A nanobody against a DUF3108 domain-containing protein from Methanocella

The surface covered by this nanobody spanned several strands, a helical stretch and nearby loops of a DUF3108 domain-containing protein from Methanocella. It mixed aromatic and aliphatic side chains with polar ones. All structures and binding effects described here were computed, and none was measured.

Target sequence, possibly one domain of the protein: MLASGCVSGMQGSPYANATPGKKLYDLGNASQWAYAVNMSANETSSEWNMTVHNYAGSPRHMVIHTSGNGMDIIYDVWWNQTTYRVERMHANGSIGDYYQDHDVSPLQIQTLPDTGLNYYFVPFQPIRTVTARGPDGSMANLTVYAATDNQGFTVAYWIHPAVPVPAKILMSTRDFNITMMLTDYKQGPPLPPI

Starting nanobody: QVQLVESGGGLVQAGGSLRLSCAASERIYSNYLMGWFRQAPGKEREFVAAISWRGDLTDYADSVKGRFTISRDNNKNTISLQMNSLKPEDTAVYYCAAFFVFFGTYYDKFVHHWGQGTQVTVSS

Predicted complex (target, then binder):
């Protein structure tokens, strides 16, 4: 299942050409970051912002603020620093007129990573290099890593070796695209536990 | 592209039961959930139930837990909602949906595919 990793059917086996054990990024090197998120599906488009504060601890703890498109929600995410899997998630805030204050169900946690955690160790293949302007305005060469399952679901990461989190994340099928564009980050160790 | 077709709605007395079905016109991606939302007159569309591709995980709105059961057929293209102990407040148009969960939220604006809806009316 793609949500838990690799699938068959990509240009031969995705694991046959993978670089075993290589991390694409290390969340231990960033204390804060933000993404502009765009989703398009079935002729509709949605946009929102996501800001992450990354805290040390065992388990690790992220506080994610999602705002825009009628949302103003804080998510607490506890995750295992070894496996990069989400162990617990809590939602507090509003979507439209609906207010939430509850733990997110296991079903909701397992379907798609909000921050890319579930795909951290997938042996993506480098598919191309692009030159792009980063959040600080400088030009850099980014390596694009991608994996596609046998149903056409693609996850791709744009990685700059000096930026501690993916500069861009794409999740797409024939029917939709979700693009997360990095808009800000602070390099350094995770924040002290709260 | 994907068409979702509901059936099984109707009129029932309070305390009664109905079973809704929803068929997808083509195979749904394994990362999608299928489920049900409903909209009562004058209210916003709300989440009712969801089921994973494998059928091994389910989730329900608090208002229907213990009374409604979602299930998925072996071919993975059809889901059903067994509704027991129906109450007048369950009266609504019920929509089949195929969607991802983004940011841990069952938000109708994130639904990718909707059915046309089927009316359920519970008389007192």

Numbering runs sequentially along each chain and follows no antibody scheme. Residues belong to the nanobody unless marked as the target's. Each mutant was made from, and compared with, the working design, meaning the best one up to that point.

Mutant 1. The edits were T to K at position 105 and Y to N at position 106, both in CDR3. T105 had hydrogen-bonded to target Y75 and touched target I95, while Y106 lay against target Q108. After these edits, predicted affinity was much lower, and they were dropped. No reliable binding arrangement emerged. Crowding by the long lysine or loss of the tyrosine ring could have been responsible.

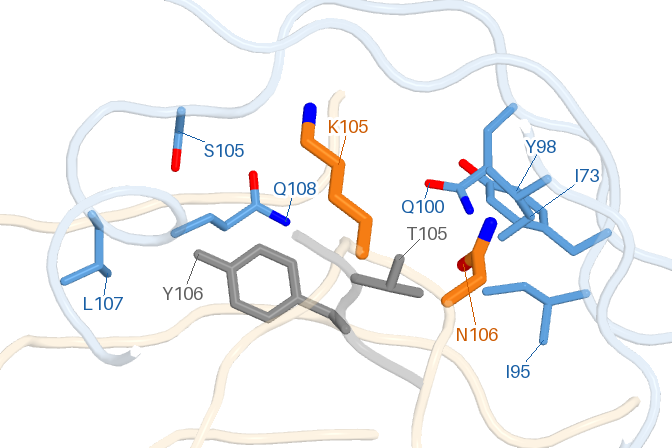
T105K and Y106N laid onto the earlier pose near target I95 and Q108, with old side chains gray, new ones orange and target residues blue. In every panel, a dashed line is a polar contact in that particular model; some don't hold up in repeat predictions, and the text doesn't count them.

Mutant 2. The edit was F to W at position 103 in CDR3. The phenylalanine had nestled among target V37, W48, M50, Y75 and D114. The edit appeared to have no real effect on predicted binding and was not kept. Tryptophan still met target W48, M50 and Y75, suggesting that the site accepted a larger ring without rewarding it.

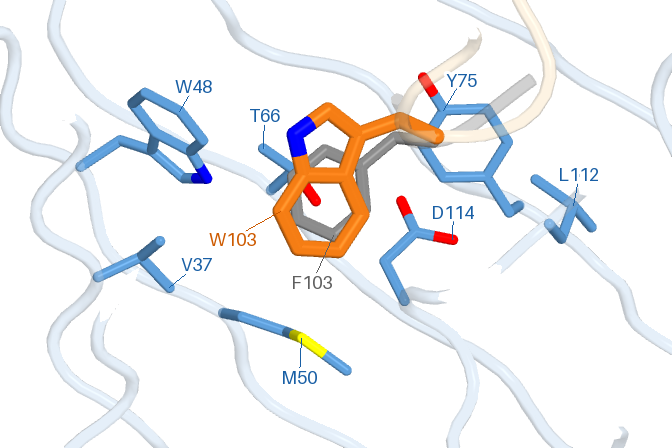
F103W beside target W48, M50 and Y75.

Mutant 3. The edits were A to V at position 50 in CDR2 and Y to D at position 106. A50 had grazed target L107, and Y106 rested on target Q108. Modelled binding deteriorated sharply versus the working design, which stayed in place. The complex could not be modelled with confidence. Aspartate offers no broad face to lay against a glutamine, though the bulkier valine may also have interfered.

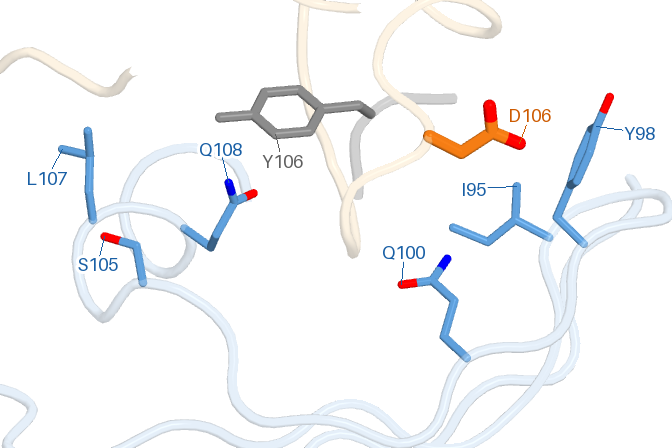
Y106D near target S105, L107 and Q108.

Mutant 4. The edits were S to T at position 30 in CDR1 and D to K at position 59 in CDR2. S30 had brushed target Q151, and D59 hydrogen-bonded to target S105. Per the model, the pair probably lowered affinity greatly, and it was discarded. No dependable pose was found. Lysine cannot accept a hydrogen bond as aspartate does, making it the likelier cause.

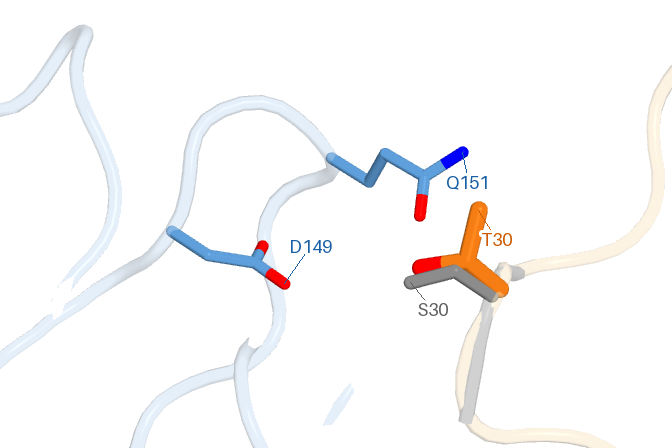
S30T laid onto the earlier pose near target D149 and Q151.

Mutant 5. The edit was I to R at position 28, a CDR1 site without lasting target contact. The predicted interaction was essentially undisturbed, and the isoleucine stayed. The arginine came near the like charge of target R174, while D59 gained contact with target L107. Any repulsion was presumably mild or offset.

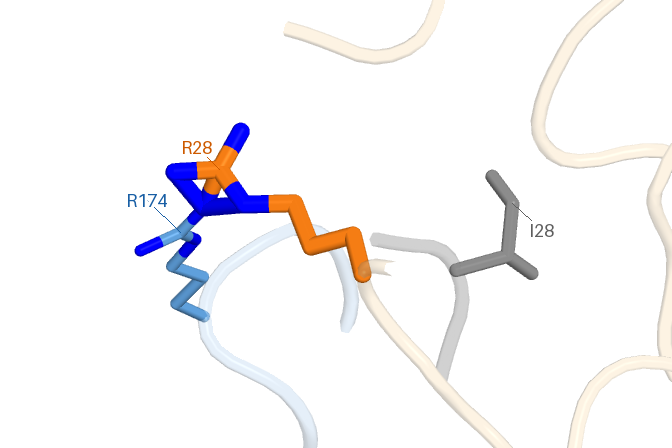
I28R near target R174.

Mutant 6. The edits were W to R at position 53 in CDR2 and F to Y at position 103. W53 had made no persistent target contact, whereas F103 sat against target W48, Y75 and their neighbours. After these edits, predicted affinity was higher, and this became the working design. The nanobody repositioned, with R53 hydrogen-bonding to target Q151 and Y103 meeting target M71 and I95, although T105 lost its bond to target Y75. Giving position 53 a polar partner plausibly helped, but neither edit was tested alone.

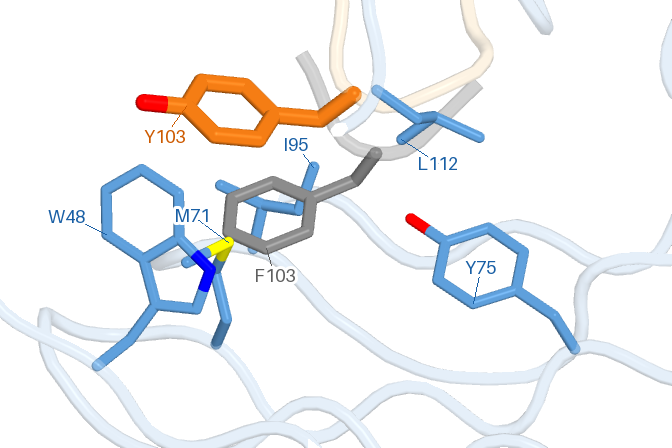
F103Y near target M71, Y75 and I95, with the old binder laid onto the new pose.

Mutant 7. The edits were F to E at position 102 and G to R at position 104, both in CDR3. F102 now only skimmed target T111, and the G104 backbone hydrogen-bonded to target Q108. The pair appeared to impair predicted binding and was set aside. In an altered pose, E102 merely grazed target M1, and R104 leaned on target Q108 without the backbone bond. Charged side chains may have suited this closely fitted loop poorly.

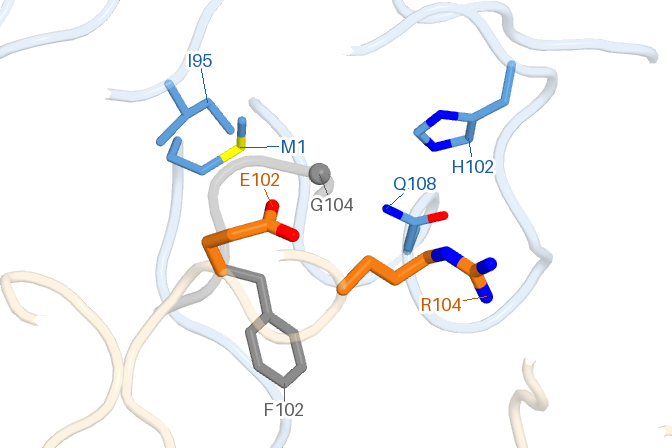
G104R and F102E near target M1, H102 and Q108, with the old binder laid onto the new pose.

Mutant 8. The edits were D to G at position 59 and Y to I at position 106, residues that had bonded to target S105 and lain against target Q108, respectively. Computed binding deteriorated steeply versus the working design, and neither edit was retained. The nanobody's placement became uncertain. Glycine removed a hydrogen-bond acceptor and isoleucine replaced a flat ring, so either could have loosened the hold on this stretch of the target.

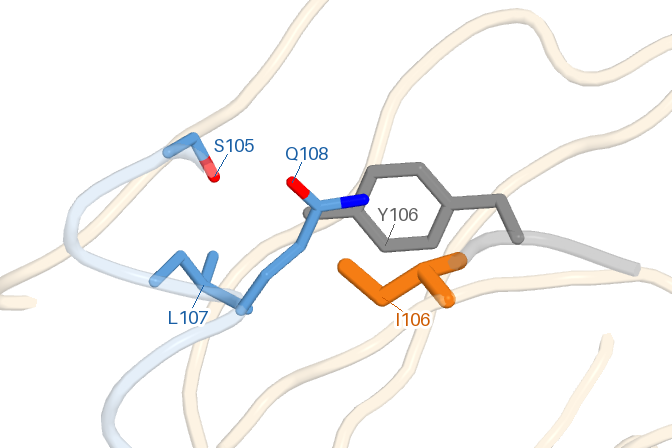
Y106I laid onto the earlier pose near target S105, L107 and Q108.

Mutant 9. The edit was F to L at position 102, where the ring had only lightly touched target T111. Per the model, this probably boosted affinity, and it joined the working design. As the pose adjusted, L102 settled against target C6 and I95 and made a backbone hydrogen bond to target Q108, which V101 also touched again. This single edit suggested that a smaller, flexible hydrophobic side chain let the loop seat better.

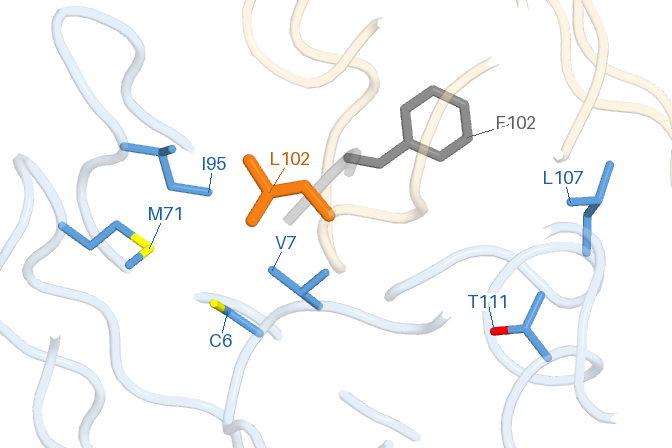
F102L near target C6, I95 and T111.

Mutant 10. The edits were Y to Q at position 106 and Y to Q at position 107. These CDR3 rings had covered target Q108 and I95, respectively. Due to the edits, the predicted interaction was severely undermined, and both tyrosines stayed. No credible complex was obtained. Glutamine can hydrogen-bond but probably could not replace the surface of an aromatic ring.

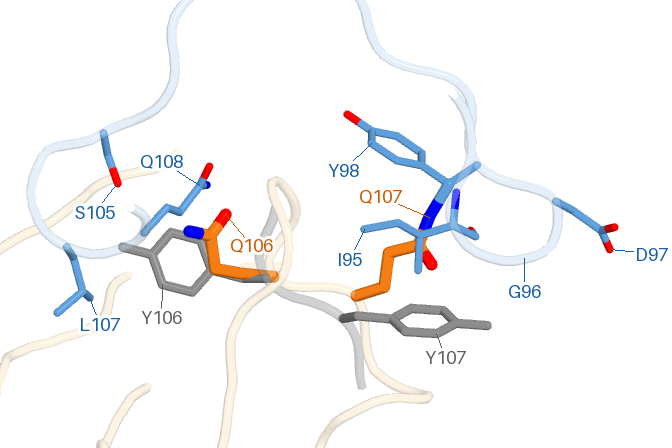
Y106Q and Y107Q near target I95, Y98 and Q108.

Mutant 11. The edits were R to E at position 54 in CDR2 and Y to L at position 106. R54 had made glancing contact with target N17, while Y106 still met target Q108. After these edits, expected affinity was far lower, and they were abandoned. The model found no convincing placement. Hydrophobicity alone seemed insufficient at position 106, although the charge reversal clouded that inference.

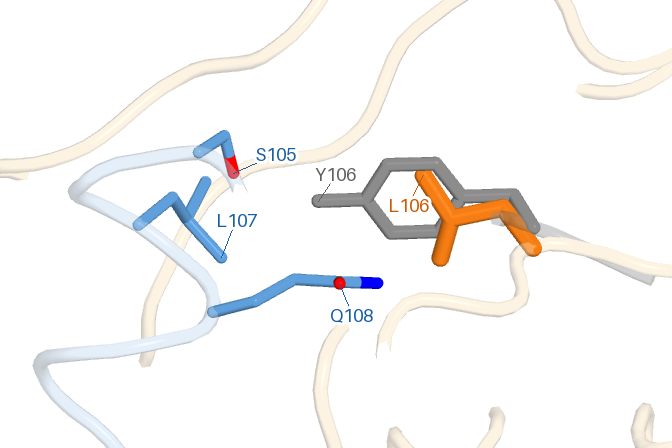
Y106L laid onto the earlier pose near target L107 and Q108.

Mutant 12. The edits were Y to R at position 32 in CDR1 and L to V at position 102. Y32 had touched and hydrogen-bonded to target D175, and L102 contacted target C6, I95 and Q108. The pair appeared to impair predicted binding badly and was not kept. R32 formed a salt bridge with target D175, but the nanobody moved, V102 only brushed target Q108, T111 and L112, and G104 lost a backbone bond to target H102. Valine may have been too short to seat the loop.

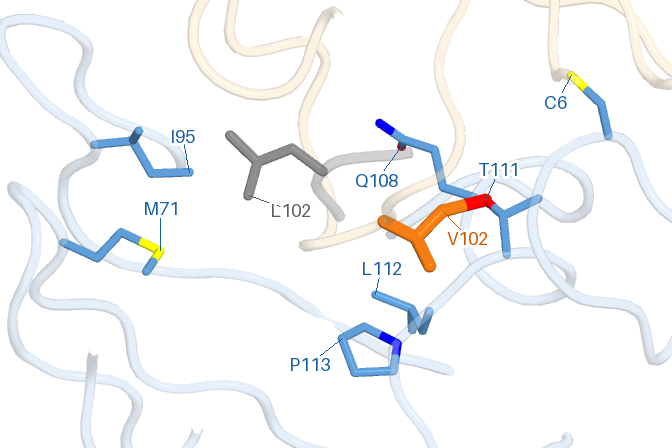
L102V near target Q108, T111 and L112.

Mutant 13. The edits were R to Q at position 53 and Y to W at position 103. R53 had rested on target Q11, while Y103 was enclosed by residues including target C6, Y75, M89 and L112 and hydrogen-bonded to target T111. Modelled binding deteriorated greatly versus the working design, which was retained. Q53 found no stable partner, W103 moved to target W48, M50 and D114, and L102 lost its bond to target Q108. Since tryptophan was tolerated in mutant 2, the cause may have been the lost arginine or the loop's changed setting.

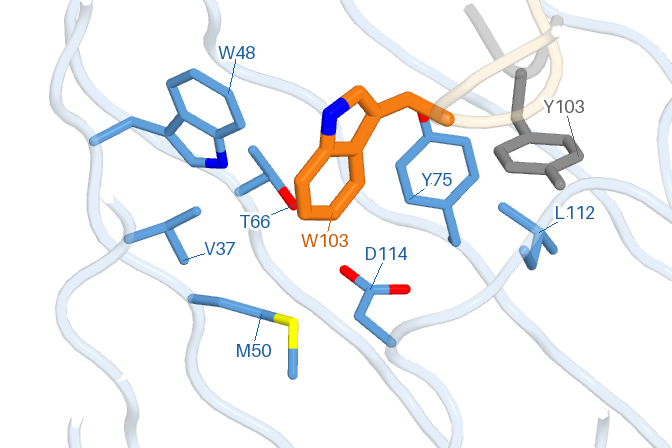
Y103W near target W48, M50 and D114.

Mutant 14. The edits were Y to P at position 106 and Y to W at position 107, whose rings had contacted target Q108 and I95, respectively. Per the model, the pair probably lowered affinity drastically, and it was dropped. No trustworthy pose resulted. Proline both removes the aromatic ring and constrains the backbone, though the larger tryptophan could have contributed.

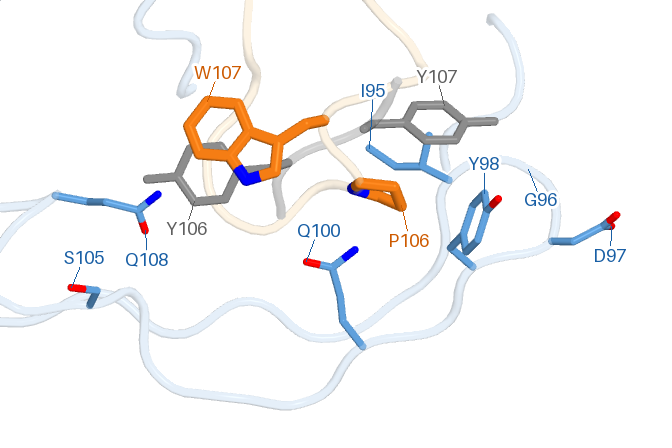
Y106P and Y107W near target I95, Y98 and Q108.

Mutant 15. The edits were Y to F at position 103 and F to L at position 110, both in CDR3. Y103 had been surrounded by target C6, Y75, L112 and others, and F110 touched target V7. Due to these edits, the predicted interaction was reinforced, and both entered the working design. In the rearranged complex, F103 lay against target W48, M71 and I95, and L110 also met target I95. Salt bridges appeared from E26 to target R174 and from R53 to target D149. Better hydrophobic fit may have aligned those charges, but the credit could not be divided.

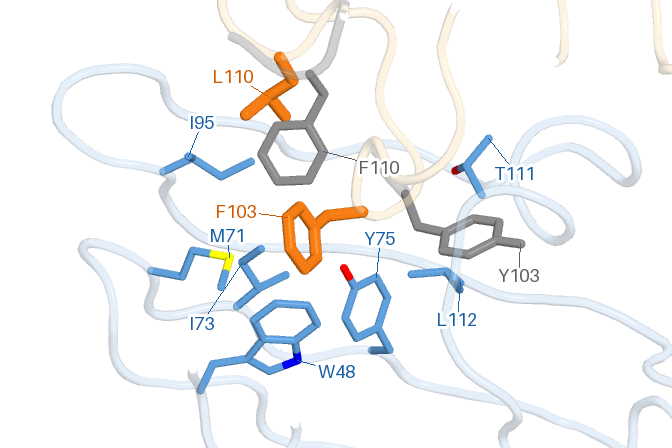
Y103F and F110L near target W48, M71 and I95.

Mutant 16. The edits were Y to N at position 32 and L to F at position 102. Y32 had lain against and bonded to target D175, and L102 did likewise with target T111, bonding through the backbone. After these edits, predicted affinity was much lower, and they were discarded. N32 kept the hydrogen bond, but F102 reached target V37, W48, I178 and M180, and the salt bridges of E26 and R53 disappeared. The larger ring probably pulled the nanobody out of position, consistent with mutant 9.

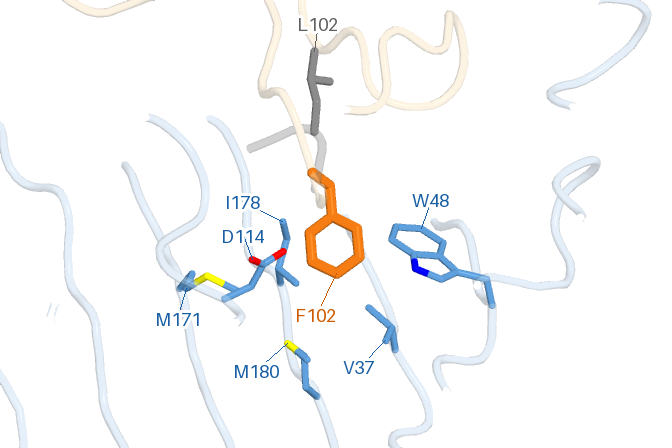
L102F near target V37, W48, I178 and M180, with the old binder laid onto the new pose.

Mutant 17. The edits were R to S at position 53 and T to S at position 105. R53 had engaged target D149 and Q151, while T105 bonded to target Y98 and touched target Q100. The pair appeared to impair predicted binding severely and was not adopted. With the nanobody displaced, S53 touched target Q11 instead, and S105 only skimmed its neighbours. The missing charge and reach of arginine, or the missing methyl of threonine, could explain this.

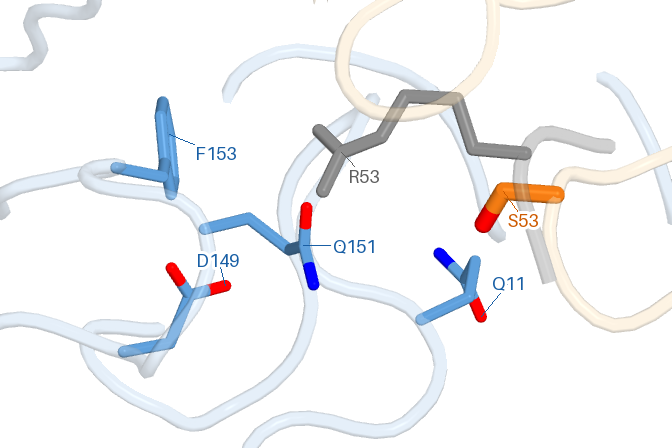
R53S near target Q11, D149 and Q151.

Mutant 18. The edits were V to L at position 101 and G to E at position 104, both in CDR3. V101 had rested on target M39, and the G104 backbone bonded to target H102, Q108 and T111. Computed binding deteriorated sharply versus the working design, so neither was kept. L101 moved to target Q108, and E104 reached target Y75, A91 and V104, keeping its backbone bond to target Q108 but losing the others. The E26 salt bridge also broke. A side chain at position 104 probably prevented the close approach that glycine allowed.

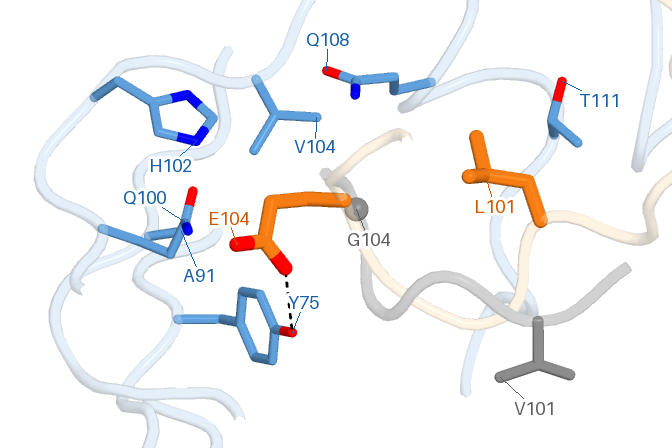
G104E and V101L near target Y75, H102, Q108 and T111.

The best design overall was mutant 15, with a confidently modelled interface and far better predicted binding than the start. It carried W to R at position 53, F to L at position 102 and F to L at position 110, while position 103 had returned to phenylalanine.

Final nanobody: QVQLVESGGGLVQAGGSLRLSCAASERIYSNYLMGWFRQAPGKEREFVAAISRRGDLTDYADSVKGRFTISRDNNKNTISLQMNSLKPEDTAVYYCAAFFVLFGTYYDKLVHHWGQGTQVTVSS

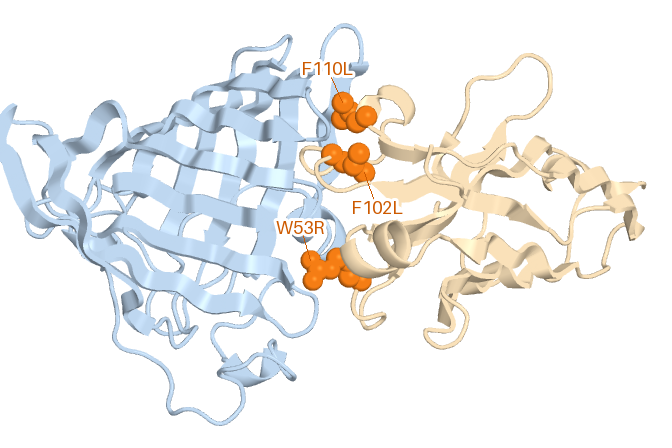
The whole final complex, with the target pale blue, the nanobody pale orange and side chains that differ from the start as orange spheres.

For this target, the predictions favored a closely fitted, largely hydrophobic CDR3. That meant leucine at position 102 against target T111, phenylalanine at 103 among target W48, M71 and I95, and leucine at 110 beside target I95. F100 covered target F153, F176 and I178, and V101 met target M39. Glycine at 104 left room for backbone hydrogen bonds, while T105 and Y107 engaged target Y98. Tyrosine at 106, against target Q108, seemed especially worth keeping, since every mutant lacking it lost a reliable pose, though each carried a second edit.

Around that core, the predictions favored matched polar groups: arginine at 53 for target D149 and Q151, aspartate at 59 for target S105, E26 for target R174, and R27 and Y32 for target D175. They argued against charged residues at 102 or 104, valine or phenylalanine at 102, and shorter neutral residues at 53. Most of these preferences rested on paired edits, and only leucine over phenylalanine at 102 was isolated as a predicted gain.